Computational notebook: a 64-residue minibinder against a Streptomyces hydroxylase

The target is an aKG-HExxH-type peptide beta-hydroxylase from Streptomyces, and the chain shown may be one domain of it.

Target sequence: MAWLRAADAERAAEVAARTRSLVPLERAPRVPGPRGPHTPNSVTGRAAPGAVLCVPPEDVPAFAALLVHEIQHSKLAVLFDAMPLYRRGGTARHRVAWRADPRPVHAVLQGTYAHLGLADLWHRVALRDDLAPSARNTARARREGYREQVGAALALLRETGELTPEGTAFSRGMAHHHAALGNGVRKVYY

Starting binder, the first reference: MKLTQKEKEELIEEIMSIYMFQKDPKTGKYLTKEERKEALRELLKKYGKKAKFISDLIRKMLRF

Backbone model:
């Protein structure tokens, strides 16, 4: 939490608020003893909140990125429950960089927002004046990697035909934020 | 819902900036937690009486 608080104070506050409403760490320790389909040291996005709290801190930036990714899903769920962003009965399937299998449009919306949150995290890290130049360069490289993946997914969302007017506005908002995180991904034609 | 399509699009743009990306919709600068909550309260005043689901939505967003 200290690293995330320094890098992205606002998301750290959101994670802290969610953690206070969840479970104390000692209730369900996920220490190295048990082995299952997901390894005990794995930071899989499907883990219960208690399991996330048990992850060893050897890779603190990766753990912070996992927490950001999870909070982005929780935030989007509030919007999804309130208004339809995509049309029912759509059959289109889309390949995105973070999954091997083609995805329905609602999963593309969710994954795009979550990965845009990761790009934004590394953008904020890259803006820190208290980091070494090499650490800031690494953060920029990570930001650009996520921005490339998100840019490809935004192009799919623009062309899908399965979005409601609200979903189109949502995707446009993501595209605006995506462009603001750096140079535009669509360097075409010139 | 009593919002026009244009009003719905404006609401979503403000939600995207303030709630989803923690940015001021006019300046693009990152908001502090308290600035974000105040901006959400302003959205609640502006849109909340137009439909109950909008007031419920914004109140849920305030919990983050």
């Amino acid at each position: 939490m200290a690293w995330l608080r320094a890098a992205d104070a606002e998301r750290a506050a959101e994670v802290a608020a969610r953690t206070r409403s969840l479970v104390p760490l000692e209730r369900a320790p996920r220490v190295p003893g048990p082995r299952g389909p997901h390894t005990p040291n794995s930071v899989t996005g499907r883990a219960a909140p208690g399991a996330v709290l048990c992850v060893p801190p050897e890779d603190v930036p990766a753990f912070a990125a996992l927490l950001v990714h999870e909070i982005q899903h929780s935030k989007l769920a509030v919007l999804f429950d309130a208004m339809p962003l995509y049309r029912r009965g759509g059959t289109a399937r889309h390949r995105v960089a973070w999954r091997a299998d083609p995805r329905p449009v609602h999963a593309v919306l969710q994954g795009t927002y979550a990965h845009l949150g990761l790009a934004d995290l590394w953008h904020r890290v890259a803006l820190r004046d208290d980091l070494a130049p090499s650490a800031r360069n690494t953060a920029r490289a990570r930001r650009e990697g996520y921005r490339e993946q998100v840019g490809a997914a935004l192009a799919l969302l623009r062309e899908t035909g399965e979005l409601t007017p609200e979903g189109t506005a949502f995707s446009r908002g993501m595209a605006h934020h995506h462009a603001a995180l750096g140079n535009g991904v669509r360097k075409v034609y010139y | 819902m009593k919002l026009t399509q244009k009003e719905k699009e404006e609401l979503i743009e403000e939600i995207m900036s303030i709630y989803m990306f923690q940015k001021d919709p006019k300046t693009g600068k990152y908001l502090t937690k308290e600035e974000r909550k105040e901006a959400l309260r302003e959205l609640l005043k502006k849109y909340g009486k137009k439909a109950k689901f909008i007031s419920d939505l914004i109140r849920k967003m305030l919990r983050f």

Every structure, contact and binding outcome described here is computed; none has been measured in a laboratory.

The first round makes two swaps, M16F and Q22A. Met16, in the binder's first helix, lies against Phe170, Gly173 and Met174 of the target. Gln22, in the loop after that helix, hydrogen-bonds to target Glu14 and Arg124. The double swap is a poorer predicted binder, so the reference stays as it is. Phe16 keeps the old neighbours and adds His177, while Ala22 keeps only a contact with Glu10. The loss of polar contacts at 22 may matter, but the pair cannot be separated.

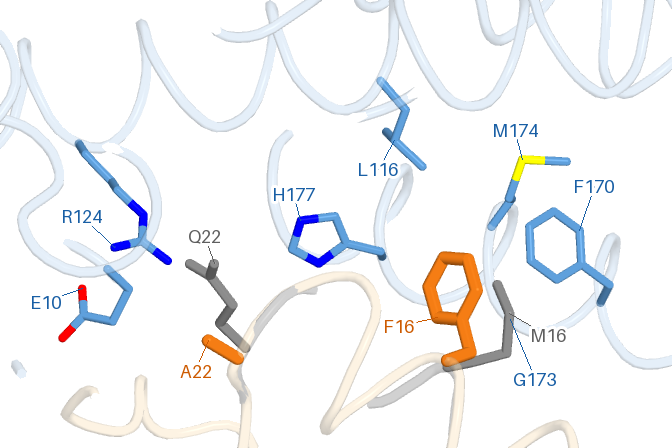
Close-up of M16F and Q22A, with the old side chains in gray, the new ones in orange and target residues, including Phe170, Gly173, His177 and Arg124, in blue. Dashes in these pictures mark polar contacts in a single prediction; the text follows the consensus of the predictions, so the two can differ.

The next round tries K8A and F64H. Lys8, in the first helix, forms a salt bridge with target Glu166. Phe64, at the binder's C-terminal end, sits among Ile71, Ser74, Lys75 and Val78. Predicted binding is far weaker, and neither swap is kept. Ala8 has only a faint contact with Glu166, and His64 leaves its old neighbours to hydrogen-bond with Arg18. A likely reason is the combined loss of a charge pair and a greasy contact, though their shares are unknown.

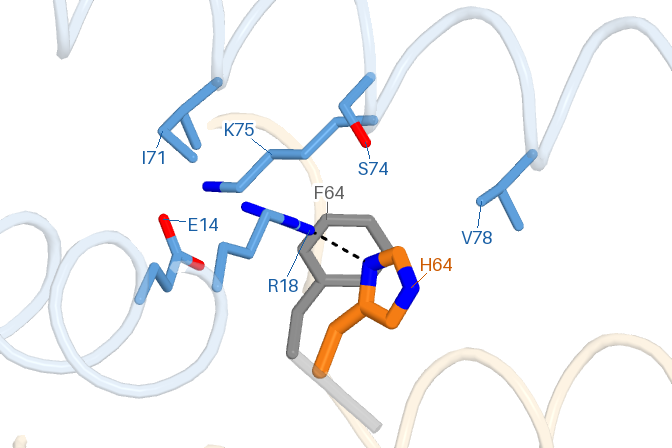
Close-up of F64H, with target residues Arg18, Ile71, Ser74, Lys75 and Val78.

M16H and Q22A come next, again replacing the methionine beside Phe170, Gly173 and Met174 and the glutamine that bonds to Glu14 and Arg124. The pair is expected to be a weaker binder than the reference, which is unchanged. His16 gains hydrogen bonds to the backbone of Gly173 and to His177 but loses Phe170; Ala22 is left with a marginal contact to Arg124. The new polar contacts at 16 evidently do not make up for whatever the pair costs.

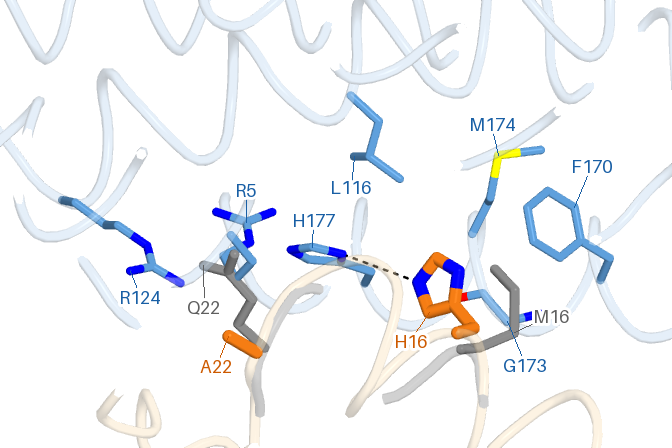
Close-up of M16H and Q22A, with target residues including Phe170, Gly173, Met174, His177 and Arg124.

This round pairs Q22E with M61Y. Gln22 still bonds to Glu14 and Arg124, and Met61, in the third helix, rests on target Val78. The result is predicted to be strongly harmful, and the reference stands. Glu22 forms salt bridges with Arg11, Lys75 and Arg124 but also comes close to the like-charged Glu10. Tyr61 has no lasting contact with the target. Repulsion at 22 and the lost contact at 61 are both plausible causes, and the round does not separate them.

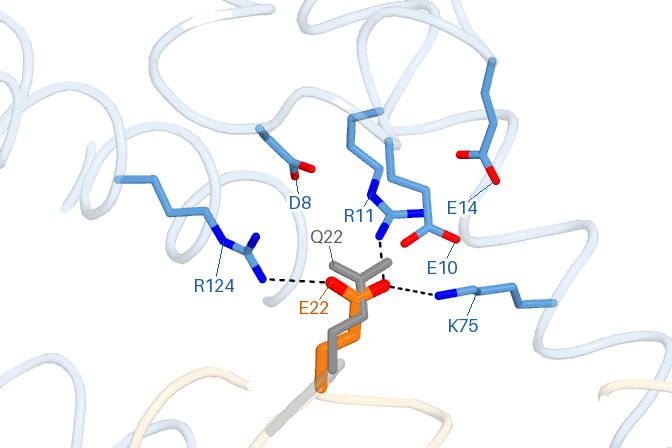
Close-up of Q22E, with target residues Glu10, Arg11, Glu14, Lys75 and Arg124.

K8R and Q22Y follow, at the Lys8 salt bridge with Glu166 and the Gln22 bonds to Glu14 and Arg124. Predicted binding is about level with the reference, so neither swap is carried forward. Arg8 keeps the salt bridge, as expected from its matching charge. Tyr22 lies against Glu10, Arg11 and Glu14 and hydrogen-bonds to Glu14 and Lys75, replacing one set of polar contacts with another.

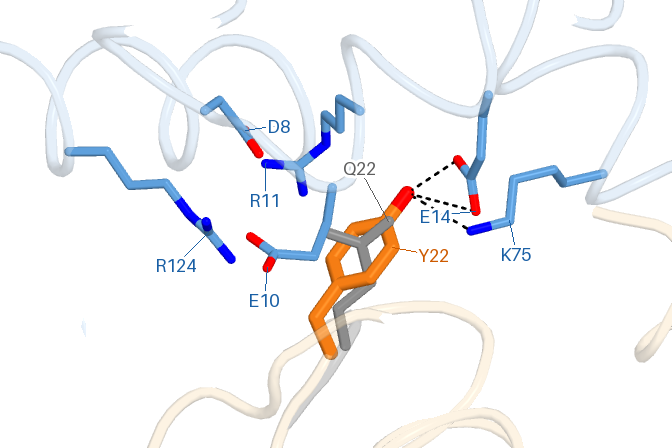
Close-up of Q22Y, with target residues Glu10, Arg11, Glu14, Lys75 and Arg124.

Now the swaps are M16T and K23V. Met16 touches Phe170, Gly173 and Met174; Lys23, in the loop, hydrogen-bonds to His177 and lies against it. The pair is a better predicted binder, and both swaps enter the reference. The smaller Thr16 keeps Phe170 and Gly173 but gives up Met174, and Val23 moves to Arg186. Elsewhere, Glu13 gains a salt bridge with Arg172, and the backbones of Gly28 and Tyr30 bond to Arg186 and Lys187. These extra contacts may explain the gain, though not which swap brings it.

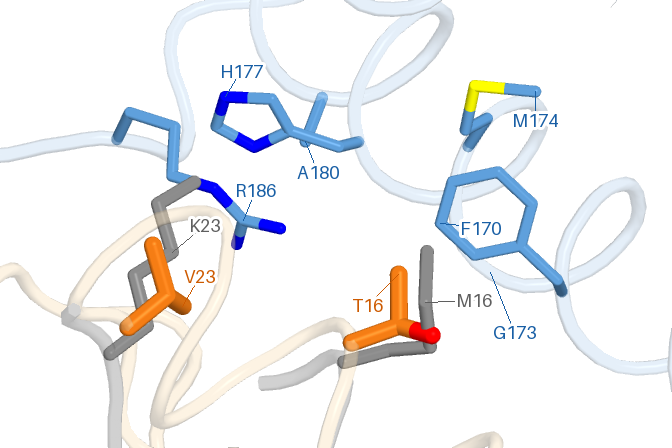
Close-up of M16T and K23V, with target residues including Phe170, Gly173, Met174, His177 and Arg186.

With that reference, the round tests Y19H and K60P. Tyr19, in the first helix, lies along target Lys75 and bonds to its backbone through the side chain, while its own backbone also bonds to Lys75. Lys60, in the third helix, leans on Val78. The pair is predicted to be roughly neutral and is not adopted. His19 keeps the backbone bond and the contact with Lys75 but loses the side-chain bond; Pro60 has no steady contact. That side-chain bond may therefore be dispensable.

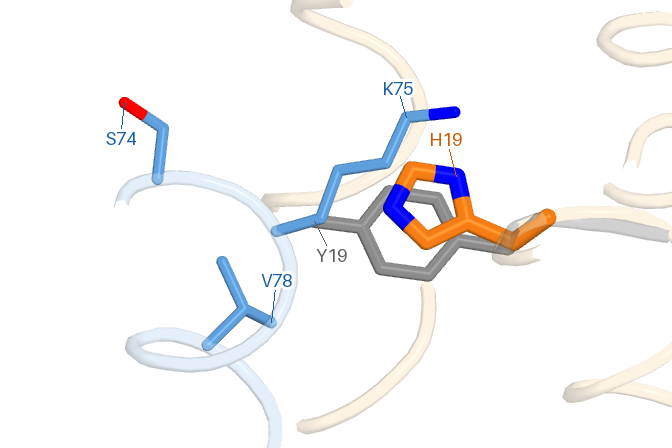
Close-up of Y19H, with target residues Ser74, Lys75 and Val78.

S17A and Q22D are next. Ser17, in the first helix, has no steady contact with the target, and Gln22 in the current reference only grazes Arg124. Predicted binding is stronger, and both swaps are carried forward. Ala17 still makes no steady contact, whereas Asp22 forms salt bridges with Lys75 and Arg124. Opposite charges pairing at 22 are the likelier source of the gain, although S17A is not tested alone.

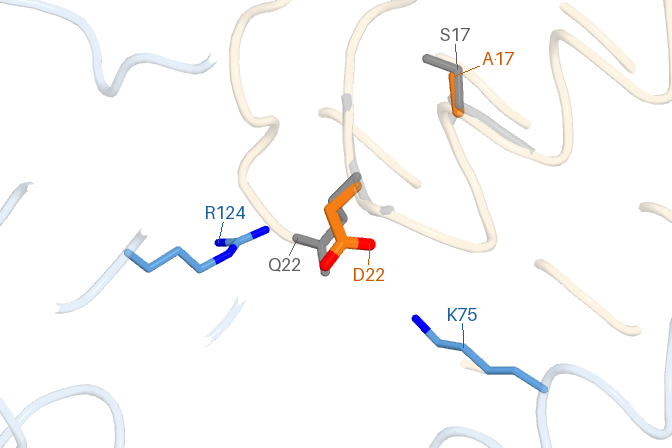
Close-up of Q22D and S17A, with target residues Lys75 and Arg124.

The following round makes F21M and Y30F. Phe21, near the end of the first helix, is surrounded by Tyr113, Leu116, Met174 and His177. Tyr30, in the loop before the second helix, hydrogen-bonds to Asp120 and touches His123, Arg124 and Arg186. The double swap is expected to be a much weaker binder, and the reference is retained. Met21 holds all four neighbours, but Phe30 loses the Asp120 bond and the contact with Arg186. The missing hydroxyl at 30 is a reasonable suspect, with the lost aromatic ring at 21 a possible contributor.

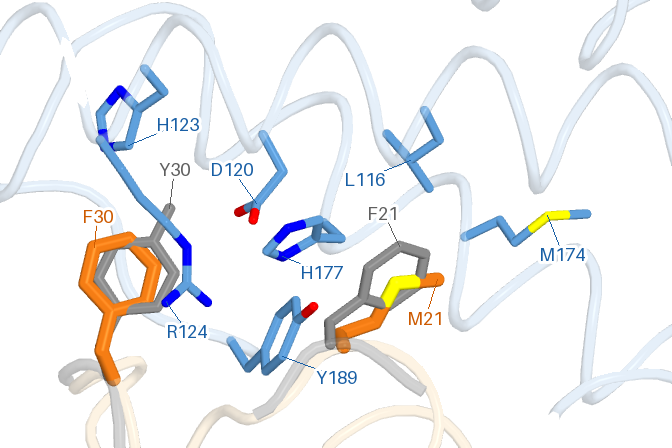
Close-up of Y30F and F21M, with target residues including Leu116, Asp120, His123, Arg124, Met174 and His177.

K8L and Y19F are now introduced. Lys8 pairs with and lies against Glu166, and Tyr19 bonds to and covers Lys75. The pair is a better predicted binder, and both swaps join the reference. Leu8 stays against Glu166 without the salt bridge. Phe19 keeps its backbone bond to Lys75, loses the side-chain one and reaches Val78. That added greasy contact may help, but the round cannot assign credit.

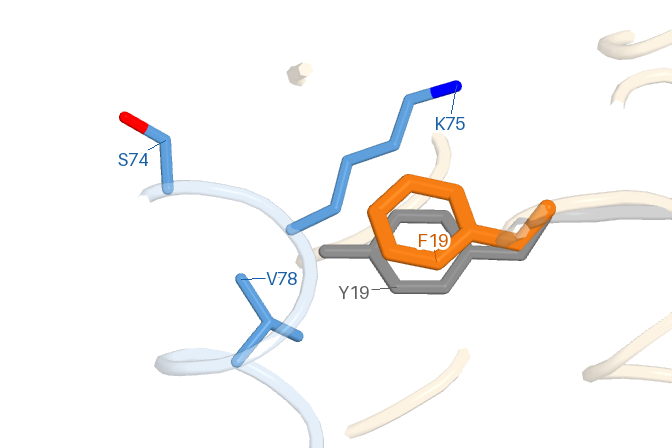
Close-up of Y19F, with target residues Ser74, Lys75 and Val78.

V23E and L57I come next. Val23 rests on Arg186; Leu57, in the third helix, sits between Val78 and Ala82. Together they are predicted to be harmful, so Val23 and Leu57 remain. Glu23 shifts to a hydrogen bond with His177, and Ile57 keeps Ala82 but loses Val78. Contacts from Lys29 to Tyr189 and from the Tyr30 backbone to Lys187 also disappear, which may account for part of the drop.

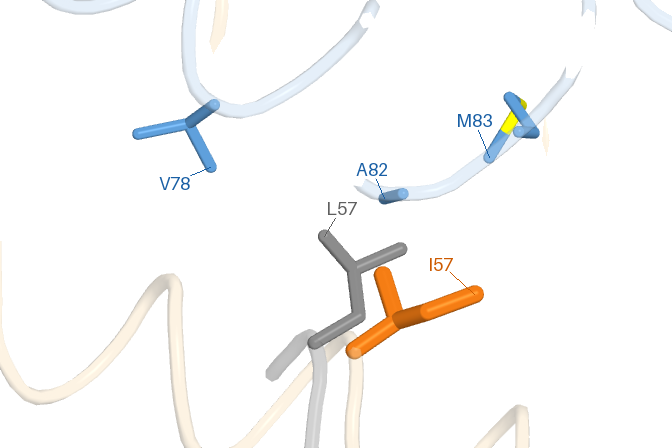
Close-up of L57I, with target residues Val78, Ala82 and Met83.

In this round F19A and F64L trim two aromatic side chains. Phe19 covers Lys75 and Val78, and Phe64 touches Ser74, Lys75 and Val78. Predicted binding hardly changes, and the reference keeps both phenylalanines. Ala19 retains only the backbone bond to Lys75, while Leu64 still meets Ser74 and Lys75. New contacts from Tyr30 to Leu127 and from Leu57 to Leu79 may offset the losses.

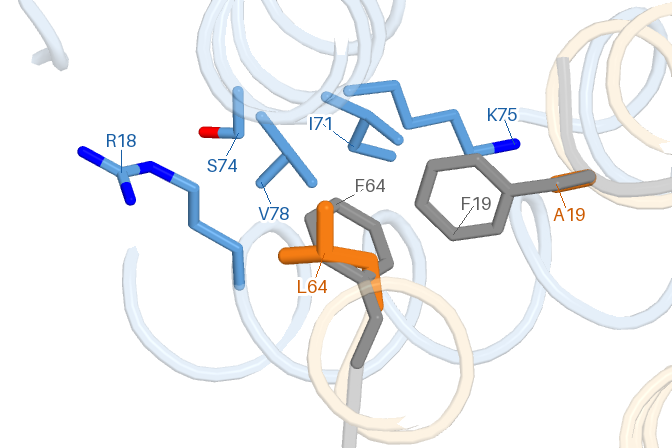
Close-up of F64L and F19A, with target residues Ile71, Ser74, Lys75 and Val78.

E9S is tried with F64L. Glu9, in the first helix, forms a salt bridge with Arg172 and touches Ala169; Phe64 has the same neighbours as before. The pair is predicted to be nearly harmless, and it is set aside. Ser9 loses the salt bridge and only brushes Pro165 and Ala169, and Leu64 has weak contact with Ser74 and Val78. The contacts alone do not explain why so little changes.

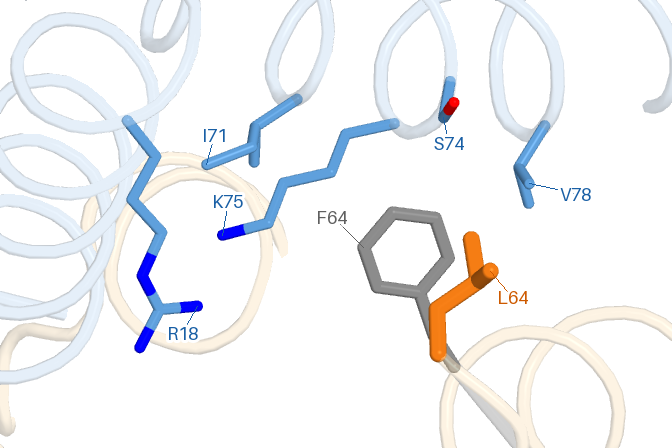
Close-up of F64L, with target residues Ile71, Ser74, Lys75 and Val78.

F21Y and T32N follow. Phe21 sits among Tyr113, Leu116, Met174 and His177, while Thr32, in the loop, has no steady contact. The outcome is about equal to the reference, which does not change. Tyr21 loses Met174 but hydrogen-bonds to the backbone of Tyr113, and its own backbone bonds to Arg124. Asn32 remains without steady contact. Keeping an aromatic ring at 21 probably preserves most of what matters there.

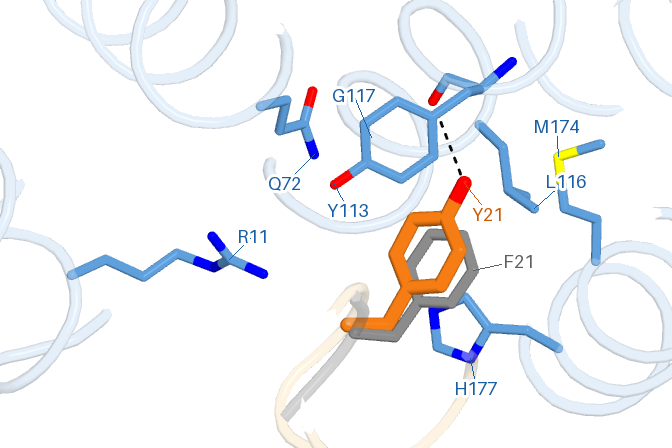
Close-up of F21Y, with target residues Arg11, Tyr113, Leu116, Met174 and His177.

The next swaps are T16S and K33A. Thr16 touches Phe170 and Gly173, and Lys33, in the second helix, has a slight contact with Glu10. Predicted binding is again about the same, and neither swap is kept. Ser16 holds Gly173 but not Phe170, and Ala33 has no steady contact. Another small residue at 16 seems tolerable, even though some Tyr30 and Lys29 contacts are lost.

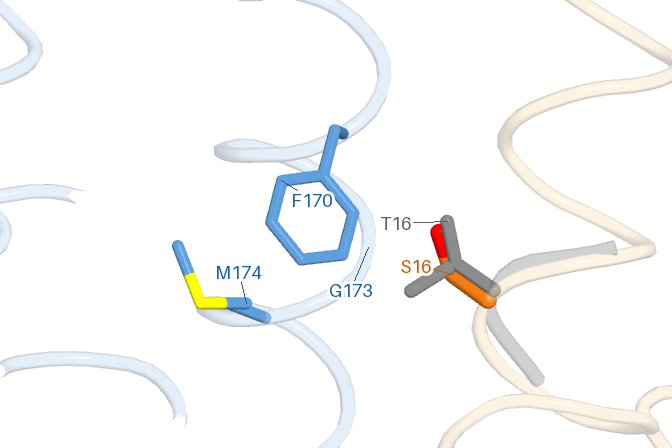
Close-up of T16S, with target residues Phe170, Gly173 and Met174.

T16Q and D22E are made together. Thr16 touches Phe170 and Gly173; Asp22 forms salt bridges with Arg11 and Lys75. The pair is a poorer predicted binder, and the reference stays. Gln16 keeps both neighbours and bonds to the backbone of Phe170. Glu22 keeps Lys75, loses Arg11 and comes near the like-charged Glu14. That repulsion is a plausible cost, but the larger residue at 16 could also contribute.

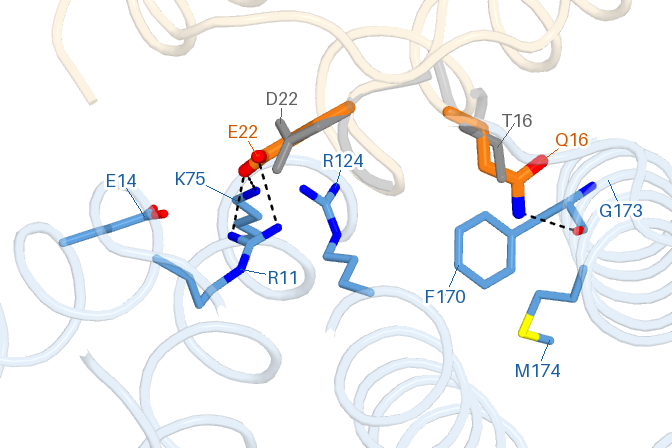
Close-up of T16Q and D22E, with target residues Arg11, Glu14, Lys75, Phe170 and Gly173.

The overall best is the reference set by K8L and Y19F, which also carries M16T, K23V, S17A and Q22D. It is predicted to bind far more strongly than the starting design.

Final binder: MKLTQKELEELIEEITAIFMFDVDPKTGKYLTKEERKEALRELLKKYGKKAKFISDLIRKMLRF

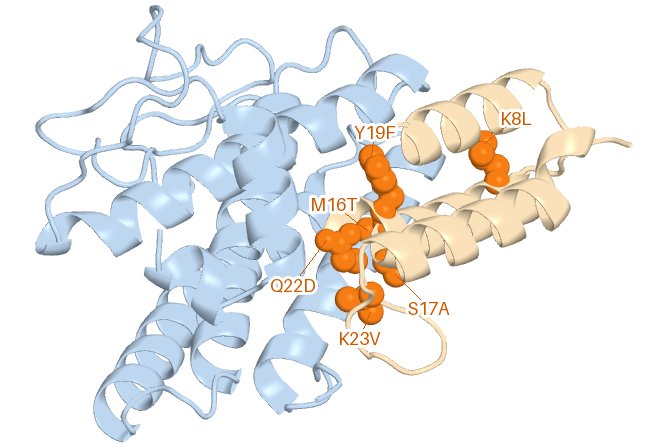
The whole final complex, with the target in pale blue, the binder in pale orange and the side chains that differ from the start as orange spheres.

The predictions favor a binder whose first helix carries much of the interface. Position 16 appears to want a small side chain, threonine or serine, against Phe170 and Gly173; the larger phenylalanine, histidine and glutamine all appear in weaker pairs. Position 21 favors an aromatic ring among Tyr113, Leu116 and His177. Position 19 accepts several residues, with phenylalanine in the best design, and position 8 can be leucine, lysine or arginine beside Glu166.

In the loop, aspartate at 22 suits the positive patch of Arg11, Lys75 and Arg124, while the longer glutamate brings its charge near Glu10 or Glu14. Valine at 23 suits the surface by Arg186, and Tyr30 is best left able to bond to Asp120. Toward the end of the chain, greasy residues at 57 and 64 fit around Val78; leucine at 64 is tolerated, but histidine there is a risk. Most of these swaps were made in pairs, so the lessons remain tentative.